Designing a nanobody against YceK

The target is the HTH-type transcriptional regulator YceK: MNIKQQNKKQVLVPMLKALADETRLDIVRTLRDTPGELSCGDIGERMSIAKSTASYHFRTLREAGLISTRKDIRTKYVSLRRDVFDEYLPGFLDSL

The starting binder is a nanobody, numbered sequentially along its chain: QVQLQESGGGLVQAGGSLRLSCKASGITSSLQWTTWYRQAPGKERELVALITKRGHAGTVDSVKGRFTISRDNVQNTVYLEMNNLKPEDTAVYYCNAWDRRTRQDYWGQGTQVTVSS

In silico complex, binder last:
Amino acid sequence: MNIKQQNKKQVLVPMLKALADETRLDIVRTLRDTPGELSCGDIGERMSIAKSTASYHFRTLREAGLISTRKDIRTKYVSLRRDVFDEYLPGFLDSL
Amino acid sequence: QVQLQESGGGLVQAGGSLRLSCKASGITSSLQWTTWYRQAPGKERELVALITKRGHAGTVDSVKGRFTISRDNVQNTVYLEMNNLKPEDTAVYYCNAWDRRTRQDYWGQGTQVTVSS
Repeated sequence: MNIKQQNKKQVLVPMLKALADETRLDIVRTLRDTPGELSCGDIGERMSIAKSTASYHFRTLREAGLISTRKDIRTKYVSLRRDVFDEYLPGFLDSL
Repeated sequence: QVQLQESGGGLVQAGGSLRLSCKASGITSSLQWTTWYRQAPGKERELVALITKRGHAGTVDSVKGRFTISRDNVQNTVYLEMNNLKPEDTAVYYCNAWDRRTRQDYWGQGTQVTVSS
């Protein structure tokens, strides 16, 4: 087993664990279908969930490498790591 | 009970401009998450632009820099400003509003935009 194959196995389970939640799947769907950047607040309001609950879900997805965040003064923006999905979970985004 | 009415479509020469309007009426909270779609003959409906409750706006790459989405909360209306129009922008344009309370999408009837060369 080469190092690249072993590293892929080591990251796949955390990714699947992060995706094993209906709310986080809905967040991924929303990011997949939306042009531009959305704030964490935009997504929380779309999902009709409390701000603290939304923050937990974003952290879970970010720590699994499935989204990236950037902070602009008072606003945290999120975006989908499409490159990560294409490499480690090919076809997953299209099937959602 | 939400009703959406698109307006502002028509025939325009390439390079021209149009402003589409989506006006909401009814009992619900209206146009807080609004998306414009378009559908050309023989093609699937595609997303063009959106504006969120917080006013964050986005457009797809094919219209970036030419189309701008905005909202007037007093008039309960969302606008799509379309500049430098091209024949490939010819389509029926639809307004979609998401209502977080009912968790339902509401659609307008569409407005035709035709861009001649």

All structures and binding changes here come from a computational model of the interface, not from measurement.

Is the target predicted to be bound less tightly after Thr52→Ser in the binder's CDR2? The starting design has no reliable pose, so no contacts can be assigned to Thr52.

Result: Yes, less tightly. Serine keeps the hydroxyl and drops a methyl group, but the pose stays uncertain and offers no explanation. The starting design remains the incumbent, the best design so far, on which each candidate is built.

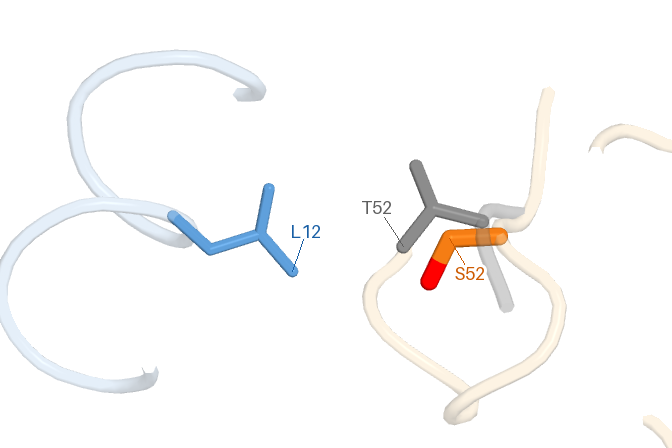
Thr52→Ser near target Leu12, with the old binder laid onto the new pose, the old side chain gray, the new one orange and the target blue. In every panel, a dashed line is a polar contact in that particular model; some don't hold up in repeat predictions, and the text doesn't count them.

If the large aromatic replacement Thr52→Tyr went into the binder instead, would the modelled complex be more or less stable?

Result: Less stable. This candidate also lacks a dependable placement, so the loss cannot be traced to a contact.

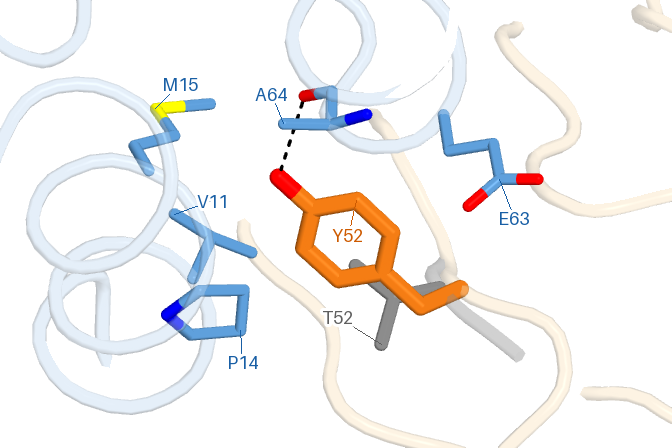
Thr52→Tyr, overlaid in the new pose, with target Val11, Pro14, Met15, Glu63 and Ala64.

Is Arg103→Gly a gain, a loss or neutral for predicted binding? It removes a positively charged CDR3 side chain whose partners, if any, are unknown.

Result: Loss. Glycine can make a loop more flexible, but with the binding mode unresolved, the cause remains open.

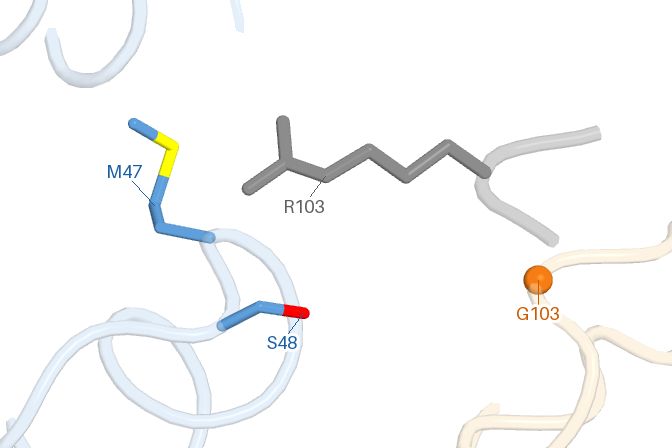
Arg103→Gly beside target Met47 and Ser48.

Will the target be held less tightly in the model after Arg54→Glu, a charge reversal at a CDR2 position with no established contacts?

Result: Yes, less tightly. There is still no trustworthy pose to show whether the charge is responsible.

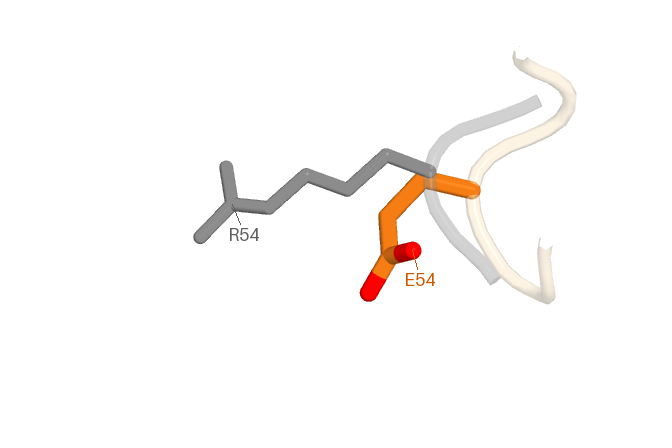
Arg54→Glu, overlaid in the new pose, with no target residue close enough to draw.

If Arg54→His, His56→Phe and Thr59→Asp went into CDR2 together, would the predicted complex be more or less stable? None of the old residues has a known partner.

Result: Less stable. The placement remains uncertain and the three effects cannot be separated. The starting design is still the incumbent.

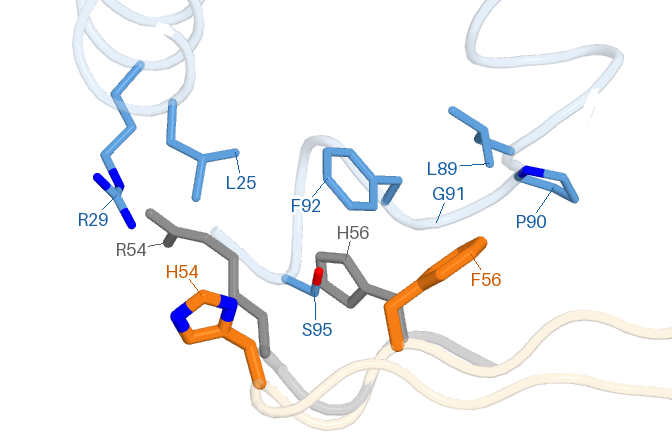
His56→Phe and Arg54→His, overlaid in the new pose, with target residues including Leu25, Arg29, Leu89 and Phe92.

Does Gly58→Ile count as a gain, a loss or neutral for computed binding? It adds a branched hydrophobic side chain at a CDR2 position with no assignable contacts.

Result: Gain. The binder now takes a defined pose, with Ile58 grazing the target loop at Thr34, Pro35, Glu37 and Leu38. Isoleucine may offer the proline and leuccine a nonpolar partner, or it may steady CDR2 by replacing a flexible glycine. This candidate becomes the incumbent.

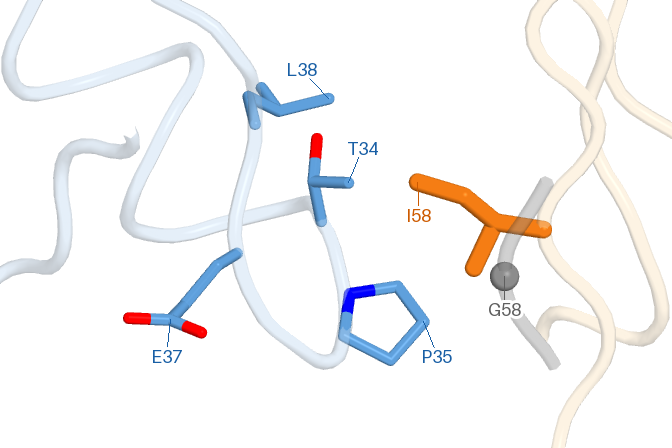
Gly58→Ile beside target Thr34, Pro35, Glu37 and Leu38.

Is the target expected to be bound less tightly after Gln32→Ser in CDR1? In the incumbent, Gln32 hydrogen-bonds to target Ser48.

Result: No, far more tightly in the prediction. Ser32 hydrogen-bonds to target Glu45 instead. In CDR3, Trp98 gains a hydrogen bond to the backbone of target Arg46, and Arg100 gains a salt bridge with Glu45. The shorter side chain probably lets both loops settle against this target helix. Ser32 is carried forward with Ile58.

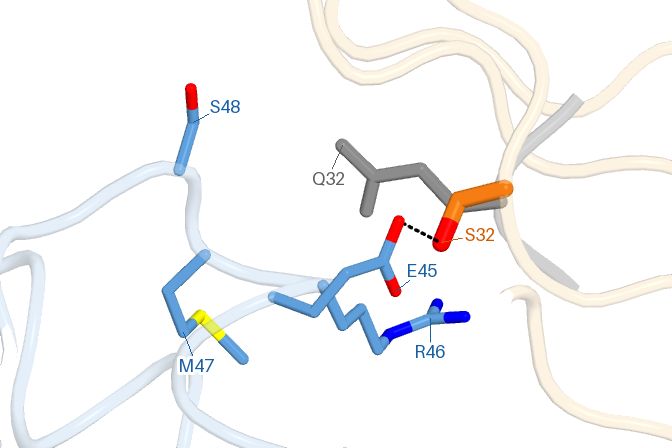
Gln32→Ser with target Glu45, Arg46, Met47 and Ser48.

Would the modelled complex be more or less stable with Ser32→Thr, Lys53→Gln and Arg100→Lys? All three old residues meet target Glu45: Ser32 by a hydrogen bond, Lys53 by packing and Arg100 by a salt bridge. Arg100 also lies against target Arg46 and Ser48.

Result: Much less stable. Thr32 has no lasting contact, and Lys100 touches only Ser48. Gln53 rests against Glu45 and bonds to it through its own backbone. Binder Arg54 trades its hydrogen bond to the backbone of target Gly41 for a salt bridge with Glu45. Even conservative replacements appear to upset the geometry here, although none can be blamed alone.

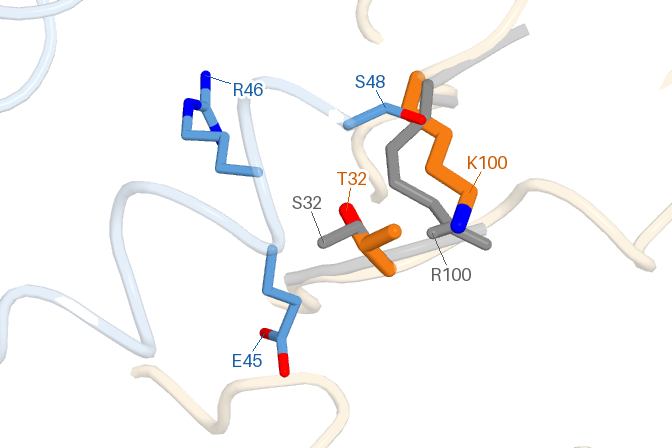
Arg100→Lys and Ser32→Thr with target Glu45, Arg46 and Ser48.

Is the combination of Ser32→Thr, Trp33→Ile and Leu50→Ile a predicted gain, a loss or neutral for binding? Ser32 bonds to target Glu45, Trp33 lies against target Thr30, Leu38, Asp42 and Arg46, and Leu50 just brushes target Thr34.

Result: A large loss, and the binder can no longer be placed reliably. Isoleucine cannot cover the surface that a tryptophan ring does, which is a plausible cause, but the other two replacements may contribute.

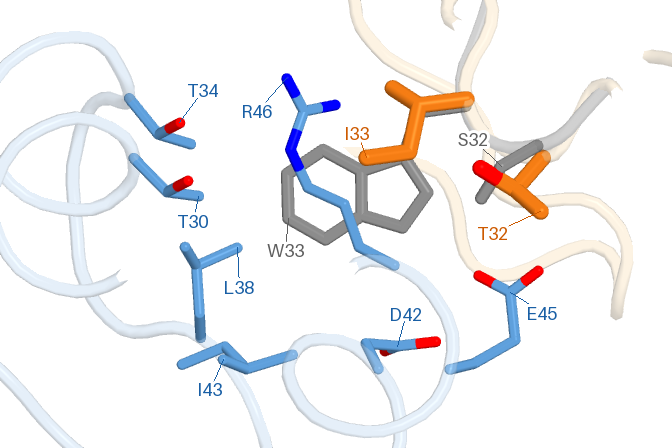
Trp33→Ile and Ser32→Thr, laid onto the earlier pose, with target residues including Thr30, Leu38, Asp42, Glu45 and Arg46.

Will the computed hold on the target be less tight after Lys53→Arg alone? Lys53 rests against target Glu45, and the replacement keeps its positive charge.

Result: Yes, far less tight. Arg53 keeps the packing and adds a salt bridge with Glu45, but binder Ser32 loses its hydrogen bond to that glutamate, and binder Arg54 loses its bond to the backbone of target Gly41. Among these neighbours, the new charge pair seems to cost more than it brings.

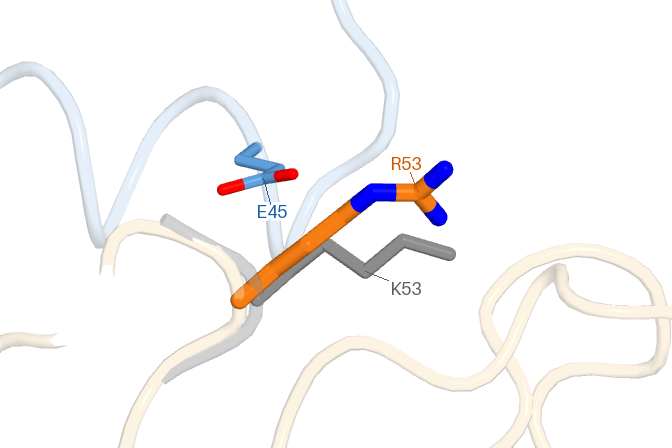
Lys53→Arg beside target Glu45.

If Ser32→Lys went into the binder, putting a positive side chain where serine hydrogen-bonds to target Glu45, would the predicted complex be more or less stable?

Result: Much less stable. Lys32 finds no steady partner. The salt bridge from binder Arg100 to Glu45 disappears, as does the bond from binder Arg54 to target Gly41. Lysine is probably too long for this spot, despite its complementary charge.

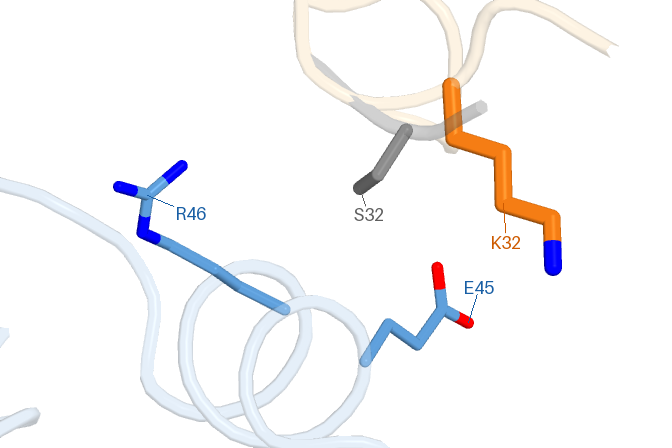
Ser32→Lys with target Glu45 and Arg46.

Which label fits Ser32→Asn for modelled binding: gain, loss or neutral? It exchanges the hydroxyl that bonds to target Glu45 for a somewhat larger amide.

Result: A large loss. Asn32 bonds to the backbone of target Glu45 and Arg46, and binder Trp33, Lys53 and Arg54 gain hydrogen bonds to Glu45. However, target Asp42 loses its bond from binder Thr52 and its packing with Arg54, while binder Trp98 loses its bond to the Arg46 backbone. The interface appears to shift, and the new hydrogen bonds seem not to make up for those displaced.

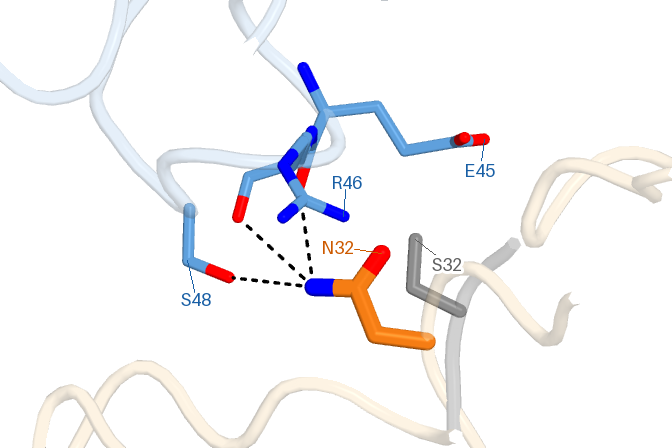
Ser32→Asn with target Glu45, Arg46 and Ser48.

Is the target predicted to be bound less tightly after Thr52→Ala, Arg54→Ile and Arg100→Ser? Thr52 hydrogen-bonds to target Asp42, and Arg54 lies over target Gly41 and Asp42, bonding to the glycine's backbone. Arg100 forms a salt bridge with target Glu45 and touches Arg46 and Ser48.

Result: Yes, far less tightly, and no reliable pose remains. Removing three polar attachments at once probably leaves too little to orient the binder, though their individual shares are unknown.

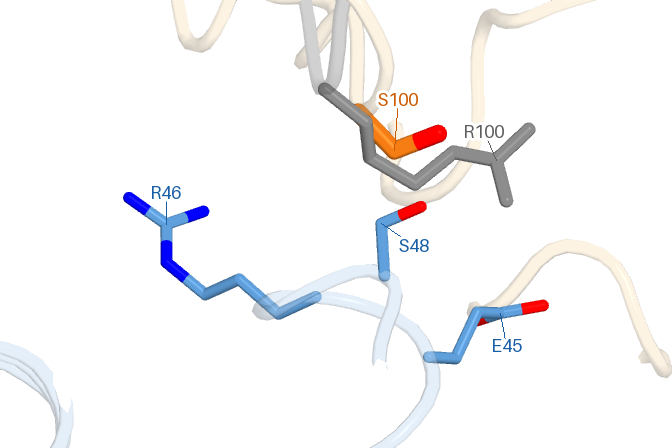
Arg100→Ser with target Glu45, Arg46 and Ser48.

With Ser29→Phe, Ser32→Gln and His56→Asn in the binder, would the computed complex be more or less stable? Ser29 has no regular contact, Ser32 hydrogen-bonds to target Glu45, and His56 to target Asp42.

Result: Less stable. Asn56 preserves the bond to Asp42 and packs against it, but neither Phe29 nor Gln32 engages the target consistently. Binder Arg54 again exchanges its bond to target Gly41 for a salt bridge with Glu45. Undoing the earlier serine replacement is a likely cause, although this candidate does not isolate it.

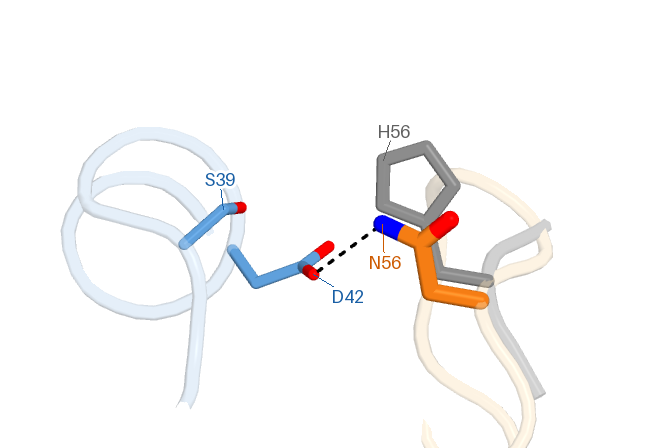
His56→Asn with target Ser39 and Asp42.

Is Thr52→Tyr a gain, a loss or neutral for predicted binding in the present incumbent, where Thr52 sits against target Asp42 and hydrogen-bonds to it?

Result: A large loss. The pose becomes uncertain, so no new contacts can be described. Tyrosine carries its hydroxyl at the far end of a bulky ring and probably cannot fit where threonine does.

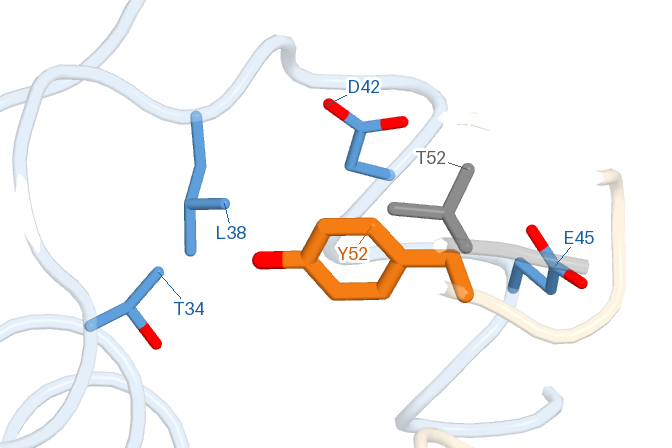
Thr52→Tyr with target Thr34, Leu38, Asp42 and Glu45.

Will the model show the target bound less tightly after His56→Asn, Ile58→Asn and Arg100→Leu? His56 bonds to target Asp42, Ile58 rests on target Pro35, and Arg100 spans target Glu45, Arg46 and Ser48, pairing its charge with the glutamate.

Result: Yes, far less tightly. Asn56 keeps the Asp42 bond and adds one to the backbone of target Glu37, and Asn58 still meets Pro35. Leu100 merely touches Glu45, binder Ser32 loses its bond to Glu45, and binder Arg103 loses a salt bridge with target Asp26. A nonpolar leucine beside a carboxylate is a reasonable suspect, but the three effects are entangled.

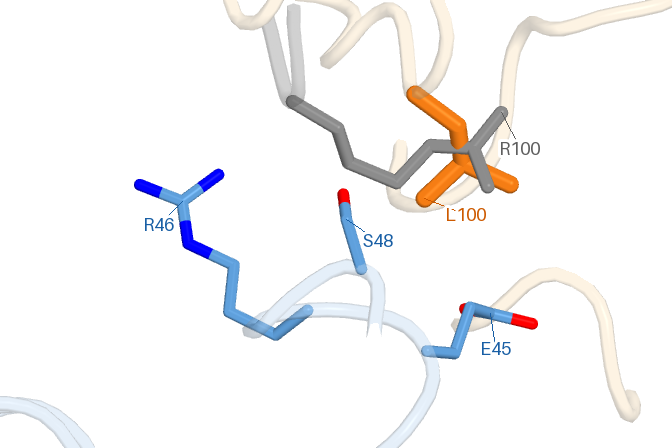
Arg100→Leu with target Glu45, Arg46 and Ser48.

If Thr52→Met put a long, flexible side chain where threonine bonds to target Asp42, would the modelled complex be more or less stable?

Result: Much less stable. Met52 touches Asp42 without hydrogen-bonding to it. Binder Trp33 and the backbones of Lys53 and Arg54 gain bonds to target Glu45, while binder Ser32 loses its own and some CDR2 packing disappears. The missing hydroxyl and the added length probably both matter.

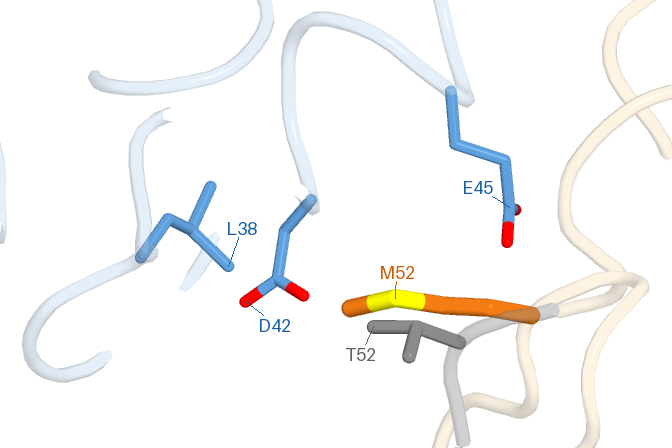
Thr52→Met with target Leu38, Asp42 and Glu45.

Should Ser32→Gly be labelled a gain, a loss or neutral for expected binding? It puts the smallest residue where serine bonds to target Glu45.

Result: A large loss. Gly32 makes no persistent contact, and binder Arg54 no longer lies against target Asp42, although binder Val60 now meets target Pro35. Small size alone seems insufficient, which suggests that serine's hydroxyl matters too. The incumbent still carries only Ile58 and Ser32 as replacements.

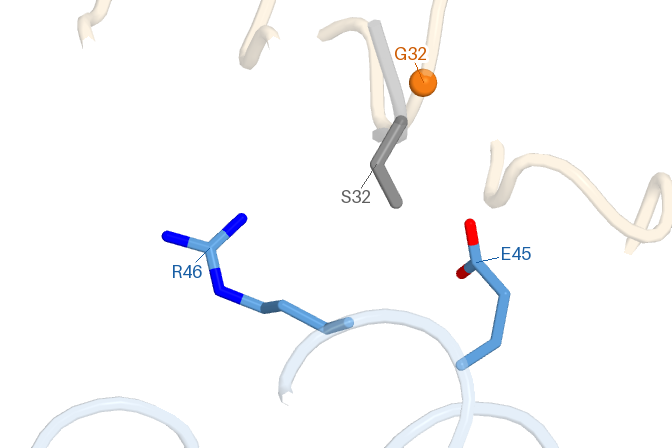
Ser32→Gly with target Glu45 and Arg46.

Is the target predicted to be bound less tightly after Lys53→Arg, Arg54→Tyr and Arg100→Asn? Lys53 touches target Glu45, and Arg54 covers target Gly41 and Asp42 with a bond to the Gly41 backbone. Arg100 has its salt bridge with Glu45 and contacts with target Arg46 and Ser48.

Result: No, more tightly. Arg53 forms a salt bridge with Glu45, and Tyr54 lies across Gly41, Asp42 and Glu45. Asn100 hydrogen-bonds to both the side chain and the backbone of Glu45 while staying against Arg46 and Ser48, and binder Ser32 keeps its bond. Since Lys53→Arg alone is a large predicted loss, its companions matter. Perhaps a neutral residue at position 100 frees Glu45 to pair with Arg53, while the flat tyrosine ring suits the helix surface at Gly41. All three replacements are kept.

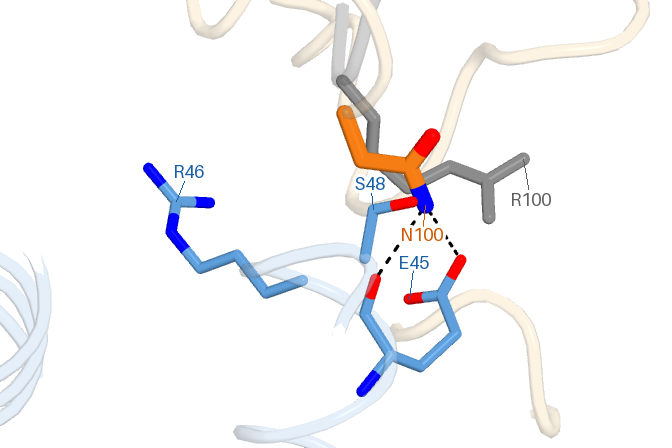
Arg100→Asn with target Glu45, Arg46 and Ser48.

The best design overall carries Gln32→Ser, Lys53→Arg, Arg54→Tyr, Gly58→Ile and Arg100→Asn. Its interface is modelled with confidence, and it is predicted to bind far better than the starting design. Its sequence is: QVQLQESGGGLVQAGGSLRLSCKASGITSSLSWTTWYRQAPGKERELVALITRYGHAITVDSVKGRFTISRDNVQNTVYLEMNNLKPEDTAVYYCNAWDNRTRQDYWGQGTQVTVSS

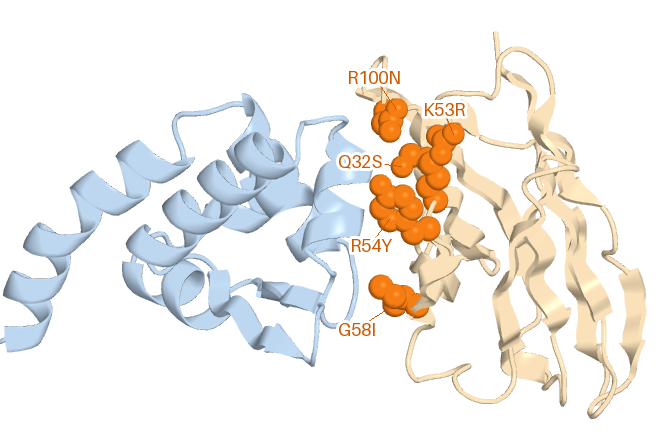
The whole final complex, with the target pale blue, the binder pale orange and the side chains that differ from the start as orange spheres.

The predictions favor a binder that surrounds target Asp42 and Glu45 with closely fitted polar groups. Asp42 takes hydrogen bonds from binder Thr52 and His56. Asparagine at position 56 can keep that bond, but it appears only in combinations that fare worse. Glu45 is served by binder Ser32, which is preferred to every alternative tried, and by Arg53, Tyr54 and Asn100, which are supported only as a set.

Around this centre, the modelled interface uses a broad aromatic ring at binder position 33 against target Thr30, Leu38, Asp42 and Arg46. The binder's hydrophobic Leu47, Leu50 and Ile58 cover the target loop at Thr34, Pro35 and Leu38. In CDR3, Trp98 bonds to the backbone of target Arg46, and the positive Arg103 reaches target Asp26 and the Met47 backbone.

The predictions disfavor enlarging or removing the serine side chain at binder position 32, putting a bulky residue at position 52, and combinations that give up Trp33 or make position 100 nonpolar. They also warn against adding a salt bridge or hydrogen bond at the expense of the existing network around target Asp42 and Glu45.